The target is a DUF7352 domain-containing protein from a marine sediment metagenome, and the binder is a nanobody of 124 residues. Everything below is computed: a structure prediction model, not a laboratory assay, supplies both the poses and the verdicts. Residues are numbered sequentially along each chain.

Target sequence: MKAVWKYPTKPDIFGHELPEGAQVVHFDMQHGEPTMWVLVDTDAPLDQRPFLVAGTGHELPVDARYIASCIDRELGLVWHLFEPLAGGH

Starting binder sequence: QVQLQESGGGLEQAGDSLRLSCAASGLTFSSNAMGWFRQAPGKEREFVAYILLKRGITYYTNSVKGRFTISRDNAKNTVYLQMNSLKPEDTAVYYCARILGWYLLSGTFDVAYWGQGTQVTVSS

In its modelled pose, the starting design lays a long CDR3 along the target's 12–17 stretch. The binder's W102 packs on the target's I13, F14, G15 and P50, while Y103 covers K10, D12 and F14. From L104 to S106, the binder's backbone hydrogen-bonds to the target's D12, and L104 also pairs backbone to backbone with I13. Charges frame this core: the binder's R98 faces the target's E17, K54 faces E20, and R55 faces D47. CDR2 adds Y59 against the target's I13 and I57 against A86, and CDR1 places A33 on Q48. Each variant below is compared with the parent, meaning the best design so far.

The first variant carries Y103T, in CDR3. What Y103T does, basically, is leave predicted binding about as it was, so the parent stays. The tyrosine packs on the target's K10, D12 and F14; the smaller threonine keeps only F14. Elsewhere, the binder's T58 gains a backbone pairing with the target's H89, and Y59 packs on that histidine too. Those additions may offset the lost aromatic surface.

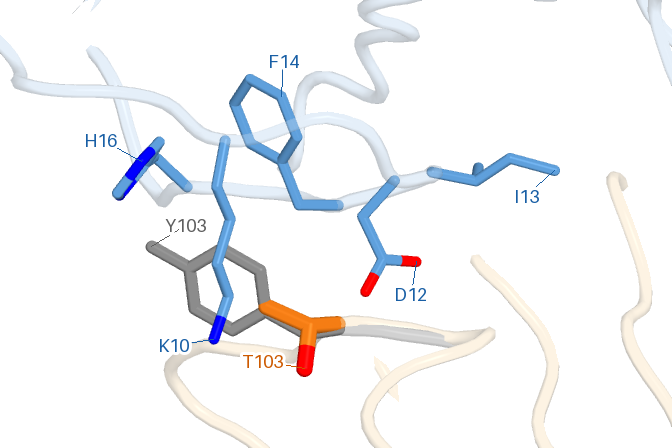
Y103T in close-up, with the old side chain gray, the new one orange and the target's K10, D12, I13, F14 and H16 blue. Dashes in these pictures mark polar contacts in a single prediction; the text follows the consensus of the predictions, so the two can differ.

The next variant pairs K54Y in CDR2 with W102I in CDR3. What happens to predicted binding with this pair is that it goes down, by a large margin, and the parent stays. In the parent, K54 makes a salt bridge with the target's E20, and W102 packs on I13, F14, G15 and P50 while hydrogen-bonding to Q48. Neither replacement settles into a reliable modelled position. Losing a positive charge and a broad aromatic ring together plausibly costs a lot, but the two effects can't be separated.

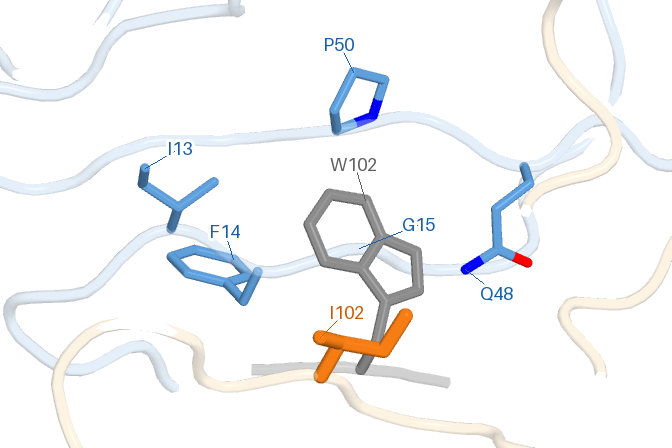
W102I in close-up, with the target's I13, F14, G15, Q48 and P50.

S106I changes a polar residue near the end of CDR3. In this binder, S106I is not predicted to alter binding appreciably, and the parent is kept. The serine hydrogen-bonds to the target's D12 through both its side chain and its backbone. Isoleucine keeps the backbone bond, loses the side-chain one and packs on K10 instead. The binder's T58 and Y59 also pick up H89. The retained backbone bond and the new contacts may balance the loss.

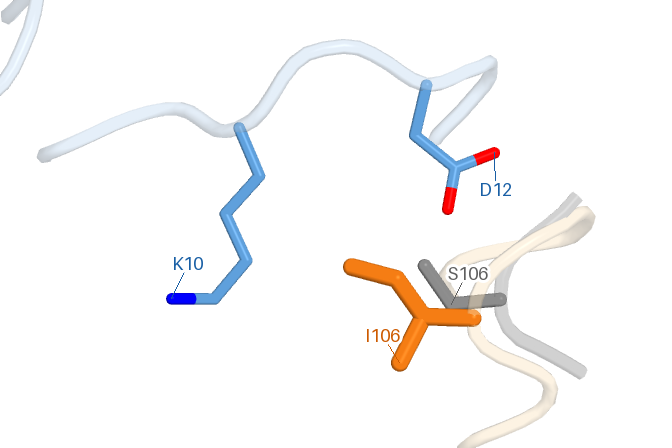
S106I in close-up, with the target's K10 and D12.

G101S puts a side chain on a bare position in CDR3. In the G101S variant, the binder's predicted hold on the target is stronger, and this design becomes the parent. The glycine scarcely meets the target's G15 and Q48, whereas the serine rests against H16. In CDR1, the binder's S31 also gains a backbone pairing with Q48. A small polar side chain probably suits the space beside the histidine.

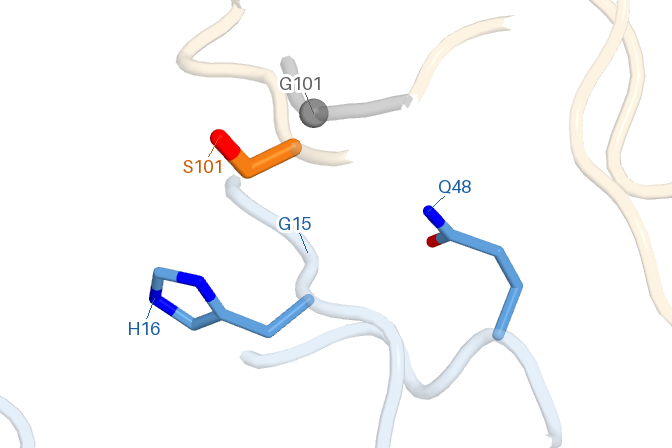
G101S in close-up, with the target's G15, H16 and Q48.

S31R in CDR1 now comes with L52P in CDR2. What these two substitutions do, basically, is reduce predicted binding, so the parent stands. S31 had bonded to the backbone of the target's L46 and paired with Q48; R31 only grazes P45 and L46. P52 loses the leucine's packing on P50. The binder's neighboring R55 also loses its salt bridge with D47 and its bond to the backbone of Q48, although S101 gains a hydrogen bond to H16. Proline's stiffness may disturb CDR2, but the pair doesn't isolate it.

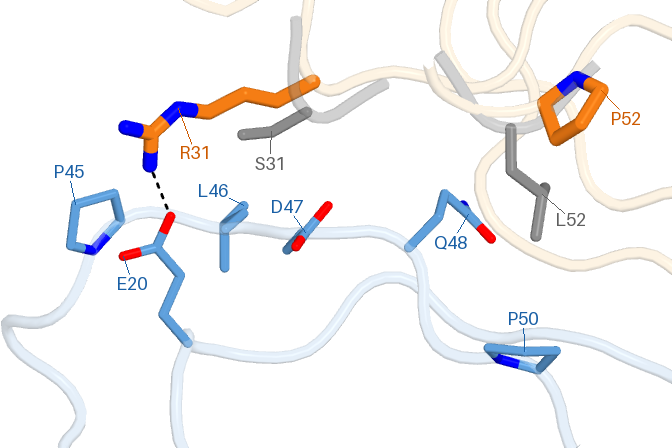
S31R and L52P in close-up, with the target's E20, P45, L46, D47, Q48 and P50.

Three CDR3 substitutions follow together: L100V, W102F and G107E. What happens to predicted binding with them is that it stays put, and the parent is unchanged. V100 keeps the leucine's backbone bonds to the target's E17 and Q48, and position 107 has no steady contact before or after. F102 packs on F14, G15 and Q48 and keeps its backbone pairing with G15, but gives up I13, P50 and the tryptophan's hydrogen bond to Q48. Phenylalanine is still aromatic, which may be why the smaller ring is tolerated.

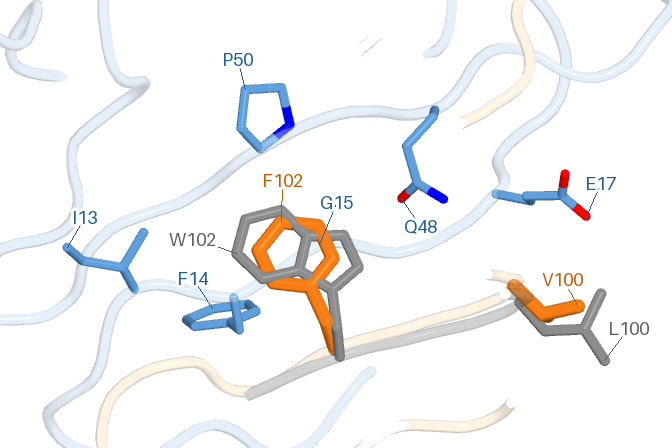
W102F and L100V in close-up, with the target's I13, F14, G15, E17, Q48 and P50.

The next variant combines S31R, Y59L and L104V. In this binder, the trio is predicted to reduce binding, and the parent is retained. Here R31 does find a salt bridge with the target's E20, and the binder's K54 and R55 reach D47 and E83. V104 preserves all of the leucine's contacts with D12 and I13. L59, however, loses the tyrosine's packing on I13 and G87. The missing aromatic contact is a plausible cost that the added charge pairs don't cover.

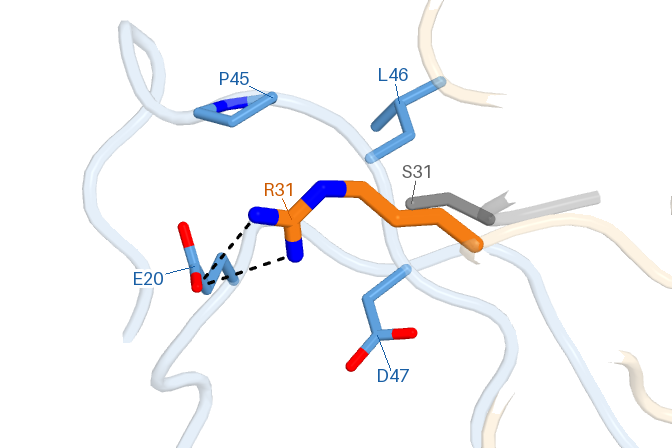
S31R in close-up, with the target's E20, P45, L46 and D47.

L100N and Y103Q make two CDR3 positions more polar. In this variant, the binder's predicted hold on the target is weaker, so the parent remains. N100 keeps the same backbone bonds to the target's E17 and Q48. Q103 exchanges packing on K10 for a hydrogen bond, holds on to F14 and loses D12. The binder's R55 gains a salt bridge with E83, while S106 loses a bond to K10. The contacts don't fully explain the drop, especially as Y103T made little difference in the starting design.

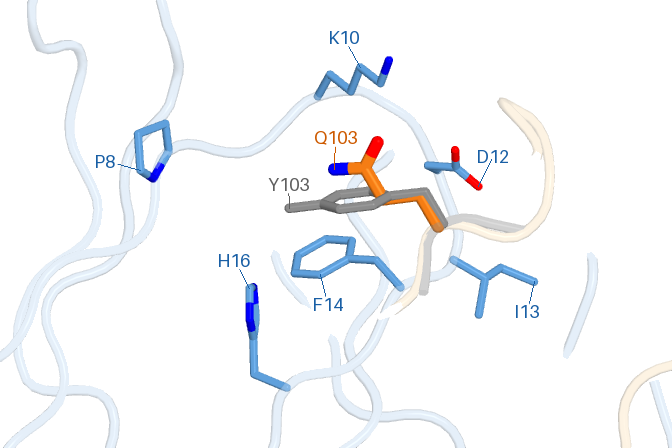
Y103Q in close-up, with the target's P8, K10, D12, I13, F14 and H16.

A33V in CDR1 is tried with S101G in CDR3. What this pair does, basically, is reduce predicted binding by a large margin, and the parent stays. A33 packs on the target's Q48 and S101 on H16; neither replacement has a dependable modelled position. S101G by itself would simply restore the starting design, which is predicted to be weaker than this parent, though not drastically so. Much of the fall may therefore come from the extra bulk of V33.

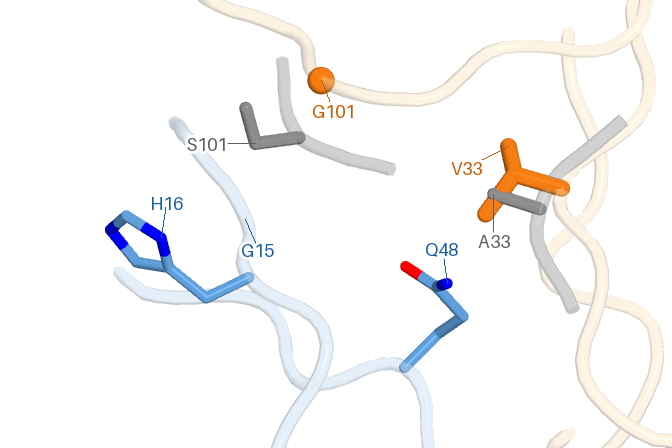
S101G and A33V in close-up, with the target's G15, H16 and Q48.

S101I and Y103P alter two nearby CDR3 residues. What happens to predicted binding is that it goes down, again steeply, and the parent is kept. The serine's contact with the target's H16 and the tyrosine's packing on K10, D12 and F14 can no longer be placed with any certainty. Proline limits how the loop can bend and has no aromatic ring, which may matter here, but I101 changes at the same time and could share the cost.

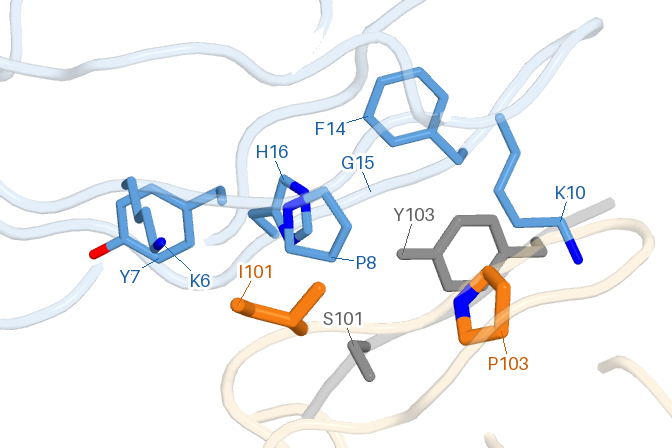
Y103P and S101I in close-up, with the target's K6, Y7, P8, K10, F14, G15 and H16.

S31P, Y59P and L100Y touch all three CDRs. In this binder, they are together predicted to reduce binding, and the parent holds its place. Y100 keeps the backbone bonds and adds packing on the target's E17, while the binder's S101 gains a hydrogen bond to H16. Against that, P31 loses L46 and Q48, P59 loses I13 and G87, and Y103 lets go of D12. The two prolines remove more contact than the new tyrosine adds, a likely but unisolated reason.

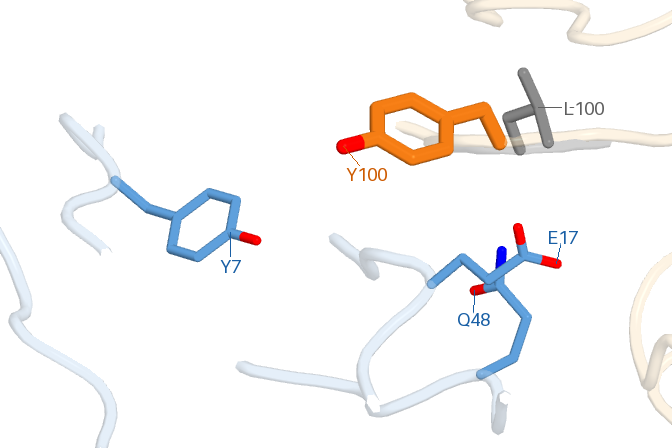
L100Y in close-up, with the target's Y7, E17 and Q48.

R55L stands alone in CDR2. In the R55L variant, the binder's predicted hold on the target is weaker, and the parent remains. The arginine forms a salt bridge with the target's D47 and a side-chain bond to the backbone of Q48, despite sitting near the like-charged R49. Leucine packs on P50 and A86 instead. The binder's K54 reaches D47, yet that doesn't make up the difference. An uncharged side chain probably can't replace arginine's pull on the aspartate.

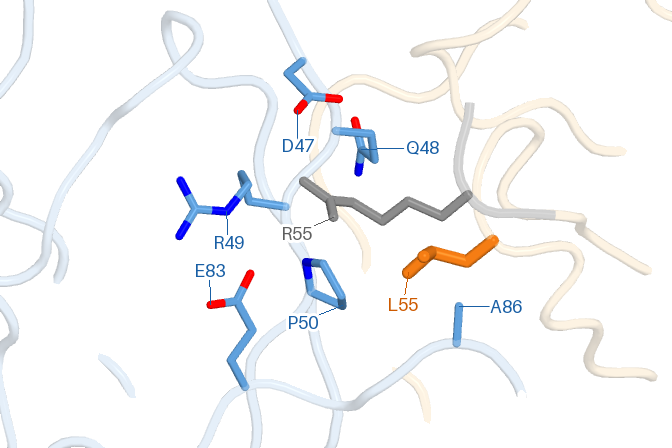
R55L in close-up, with the target's D47, Q48, R49, P50, E83 and A86.

R55E now appears with I99M in CDR3. What the two do, basically, is reduce predicted binding, so the parent carries on. M99 keeps the isoleucine's backbone bond to the target's Q48. E55 packs on A86 but loses D47 and Q48. The binder's K54 trades E20 for D47, S31 loses its bond to the backbone of L46, and Y103 adds H16. A negative charge near D47 is likely to be unwelcome, though I99M can't be entirely excluded.

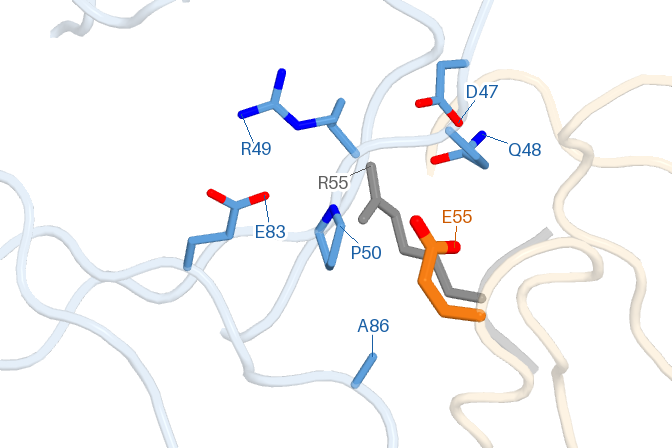
R55E in close-up, with the target's D47, Q48, R49, P50, E83 and A86.

R55V is joined by S101T. What happens to predicted binding with this pair is that it goes down, and the parent is unchanged. V55 packs on the target's A86 without the arginine's salt bridge to D47 or its bond to Q48, while the binder's K54 picks up D47. T101 only skims G15 and H16, where S101 had packed on the histidine. The missing charge at position 55 is again a reasonable explanation, with T101 a possible contributor.

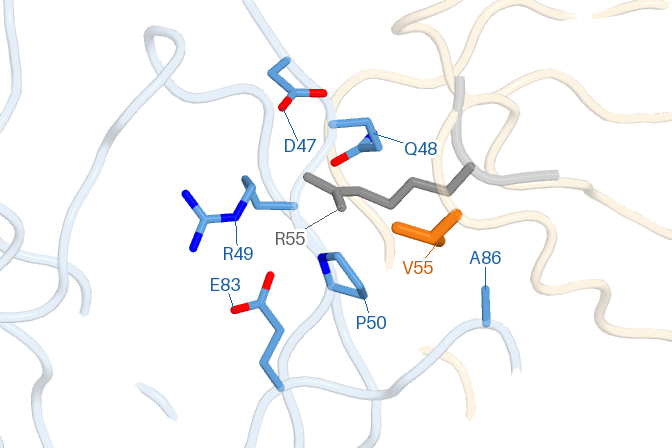
R55V in close-up, with the target's D47, Q48, R49, P50, E83 and A86.

L52E, L100S and Y103F arrive together. In this binder, the three are predicted to boost binding, and all are carried forward in a new parent. F103 keeps the target's K10, D12 and F14 and adds H16. S100 retains its backbone bonds and packs on E17, and the binder's S101 gains a hydrogen bond to H16. E52 swaps P50 for Q48 and lies near the like-charged D47. The wider aromatic packing of F103 may help, but no single substitution can claim the gain.

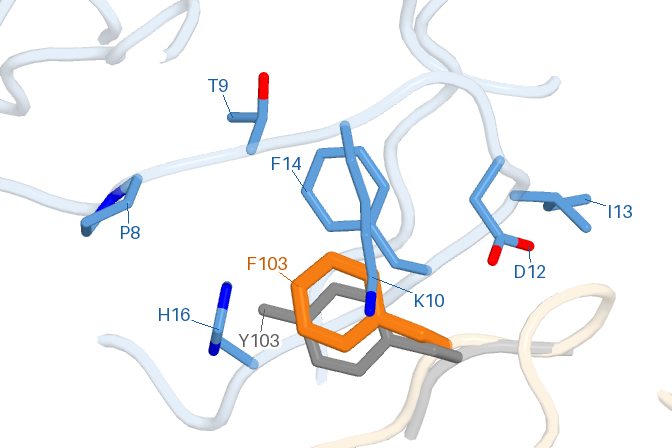
Y103F in close-up, with the target's P8, T9, K10, D12, I13, F14 and H16.

F103Y, L104D and L105S rework the middle of CDR3. In this variant, the binder's predicted hold on the target is much weaker, so the parent stays. Y103 loses the target's D12. D104 keeps I13 but drops its backbone bond to D12; S105 also leaves D12, bonding to the backbone of P11 instead, and S106 loses both of its bonds there. Placing an acidic side chain near D12 probably drives the strands apart, though the three changes are not separated.

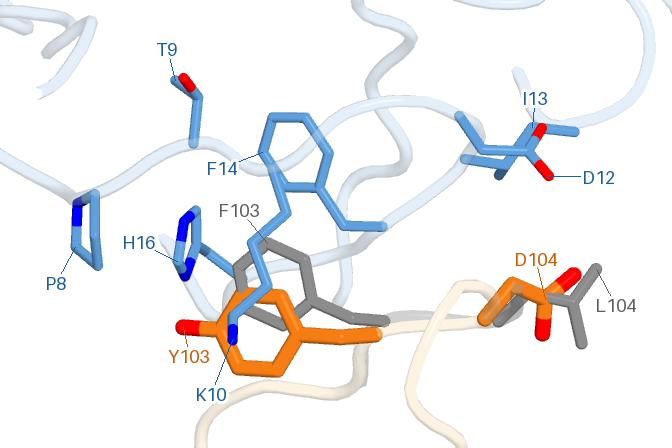
F103Y and L104D in close-up, with the target's P8, T9, K10, D12, I13, F14 and H16.

T58N, Y59V and L105Y span CDR2 and CDR3. What this trio does, basically, is reduce predicted binding, and the parent is kept. Y105 holds the target's D12 and adds I13, and the binder's R55 gains E83 and P50. But V59 loses the tyrosine's packing on I13, N58 has no steady contact, and S100 and S101 lose bonds to Q48 and H16. The loss of aromatic surface at position 59 is a plausible part of the cost.

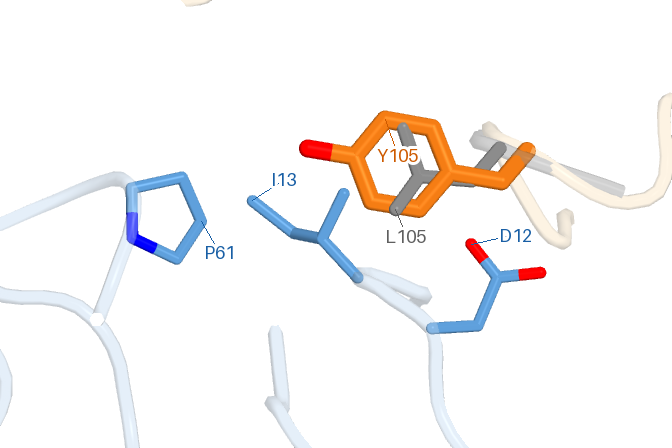
L105Y in close-up, with the target's D12, I13 and P61.

S100V and W102F are tried together on this parent. What happens to predicted binding is that it goes up, and both substitutions are carried forward. V100 preserves every contact of the serine with the target's E17 and Q48. F102 keeps I13, F14 and G15 but gives up P50 and the hydrogen bond to Q48. The binder's T58 and Y60 gain backbone pairings with G87 and H89, while S101 and F103 lose contacts with H16. The new pairings at the edge may outweigh those losses.

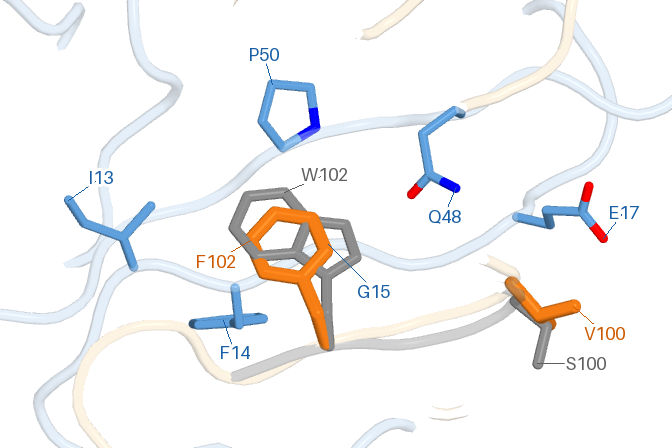
W102F and S100V in close-up, with the target's I13, F14, G15, E17, Q48 and P50.

R55T returns to CDR2 as a single substitution. In this binder, R55T is predicted to reduce binding, leaving the parent in place. Threonine makes no steady contact, so the salt bridge with the target's D47 and the bond to the backbone of Q48 both vanish. The binder's K54 also loses E20, and T58 and Y60 lose their pairings with G87 and H89. Threonine is probably too short, and lacks the charge, to do the arginine's job.

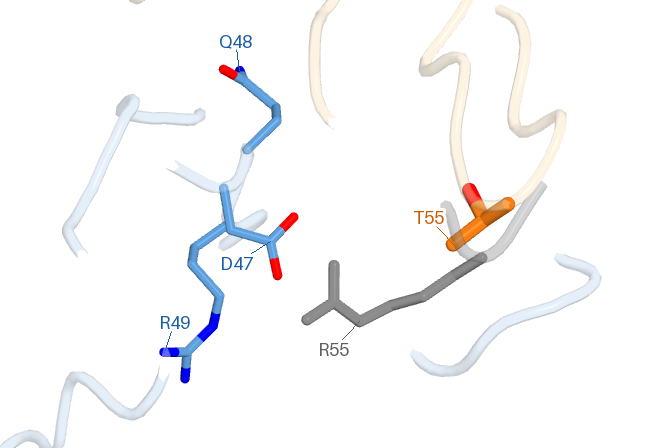
R55T in close-up, with the target's D47, Q48 and R49.

The best design overall is therefore the parent that R55T failed to improve. It carries L52E, L100V, G101S, W102F and Y103F, and its predicted binding is far stronger than the starting design's.

Final binder sequence: QVQLQESGGGLEQAGDSLRLSCAASGLTFSSNAMGWFRQAPGKEREFVAYIELKRGITYYTNSVKGRFTISRDNAKNTVYLQMNSLKPEDTAVYYCARIVSFFLLSGTFDVAYWGQGTQVTVSS

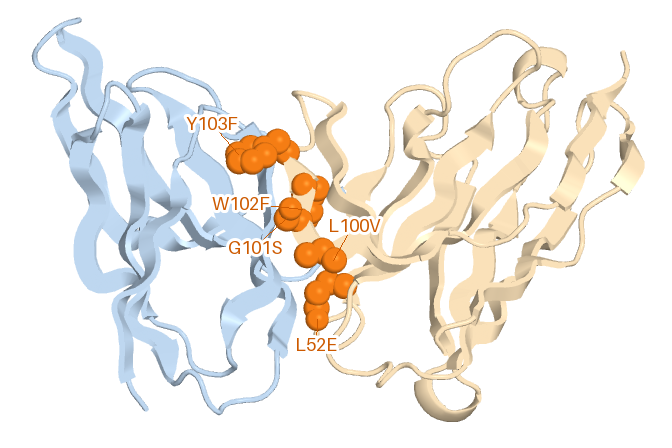
The whole final complex, with the target pale blue, the binder pale orange and the side chains that differ from the start shown as orange spheres.

The predictions favor a binder that lays an aromatic CDR3 along the target's I13, F14 and G15 and anchors its edges with charge. The clearest lesson is position 55: keep arginine, facing the target's D47 and Q48. Leucine and threonine each weaken predicted binding alone, and glutamate and valine do so in company. Keep lysine at 54 near E20 and D47, though its only replacement was tested alongside W102I.

At 102, phenylalanine or tryptophan is favored; isoleucine appears only in a variant that fares far worse. At 103, phenylalanine belongs to the best design, but its share of the gain is unproven, and threonine was neutral in the starting design. Serine at 101 has direct support over glycine, while threonine and isoleucine there appear only in weaker combinations. Tyrosine at 59 looks worth keeping, since leucine, proline and valine all accompany losses, never alone.

At 100, the backbone bonds to E17 and Q48 persist through most changes, so the side chain has some freedom, with valine in the best design. From 104 to 106, protect the backbone bonds to D12 and avoid adding acid beside it. Keep position 33 small, and be wary of proline in the contacting loops. E52 remains an open question: it is part of the best design, yet sits near the like-charged D47 and has never been tested alone.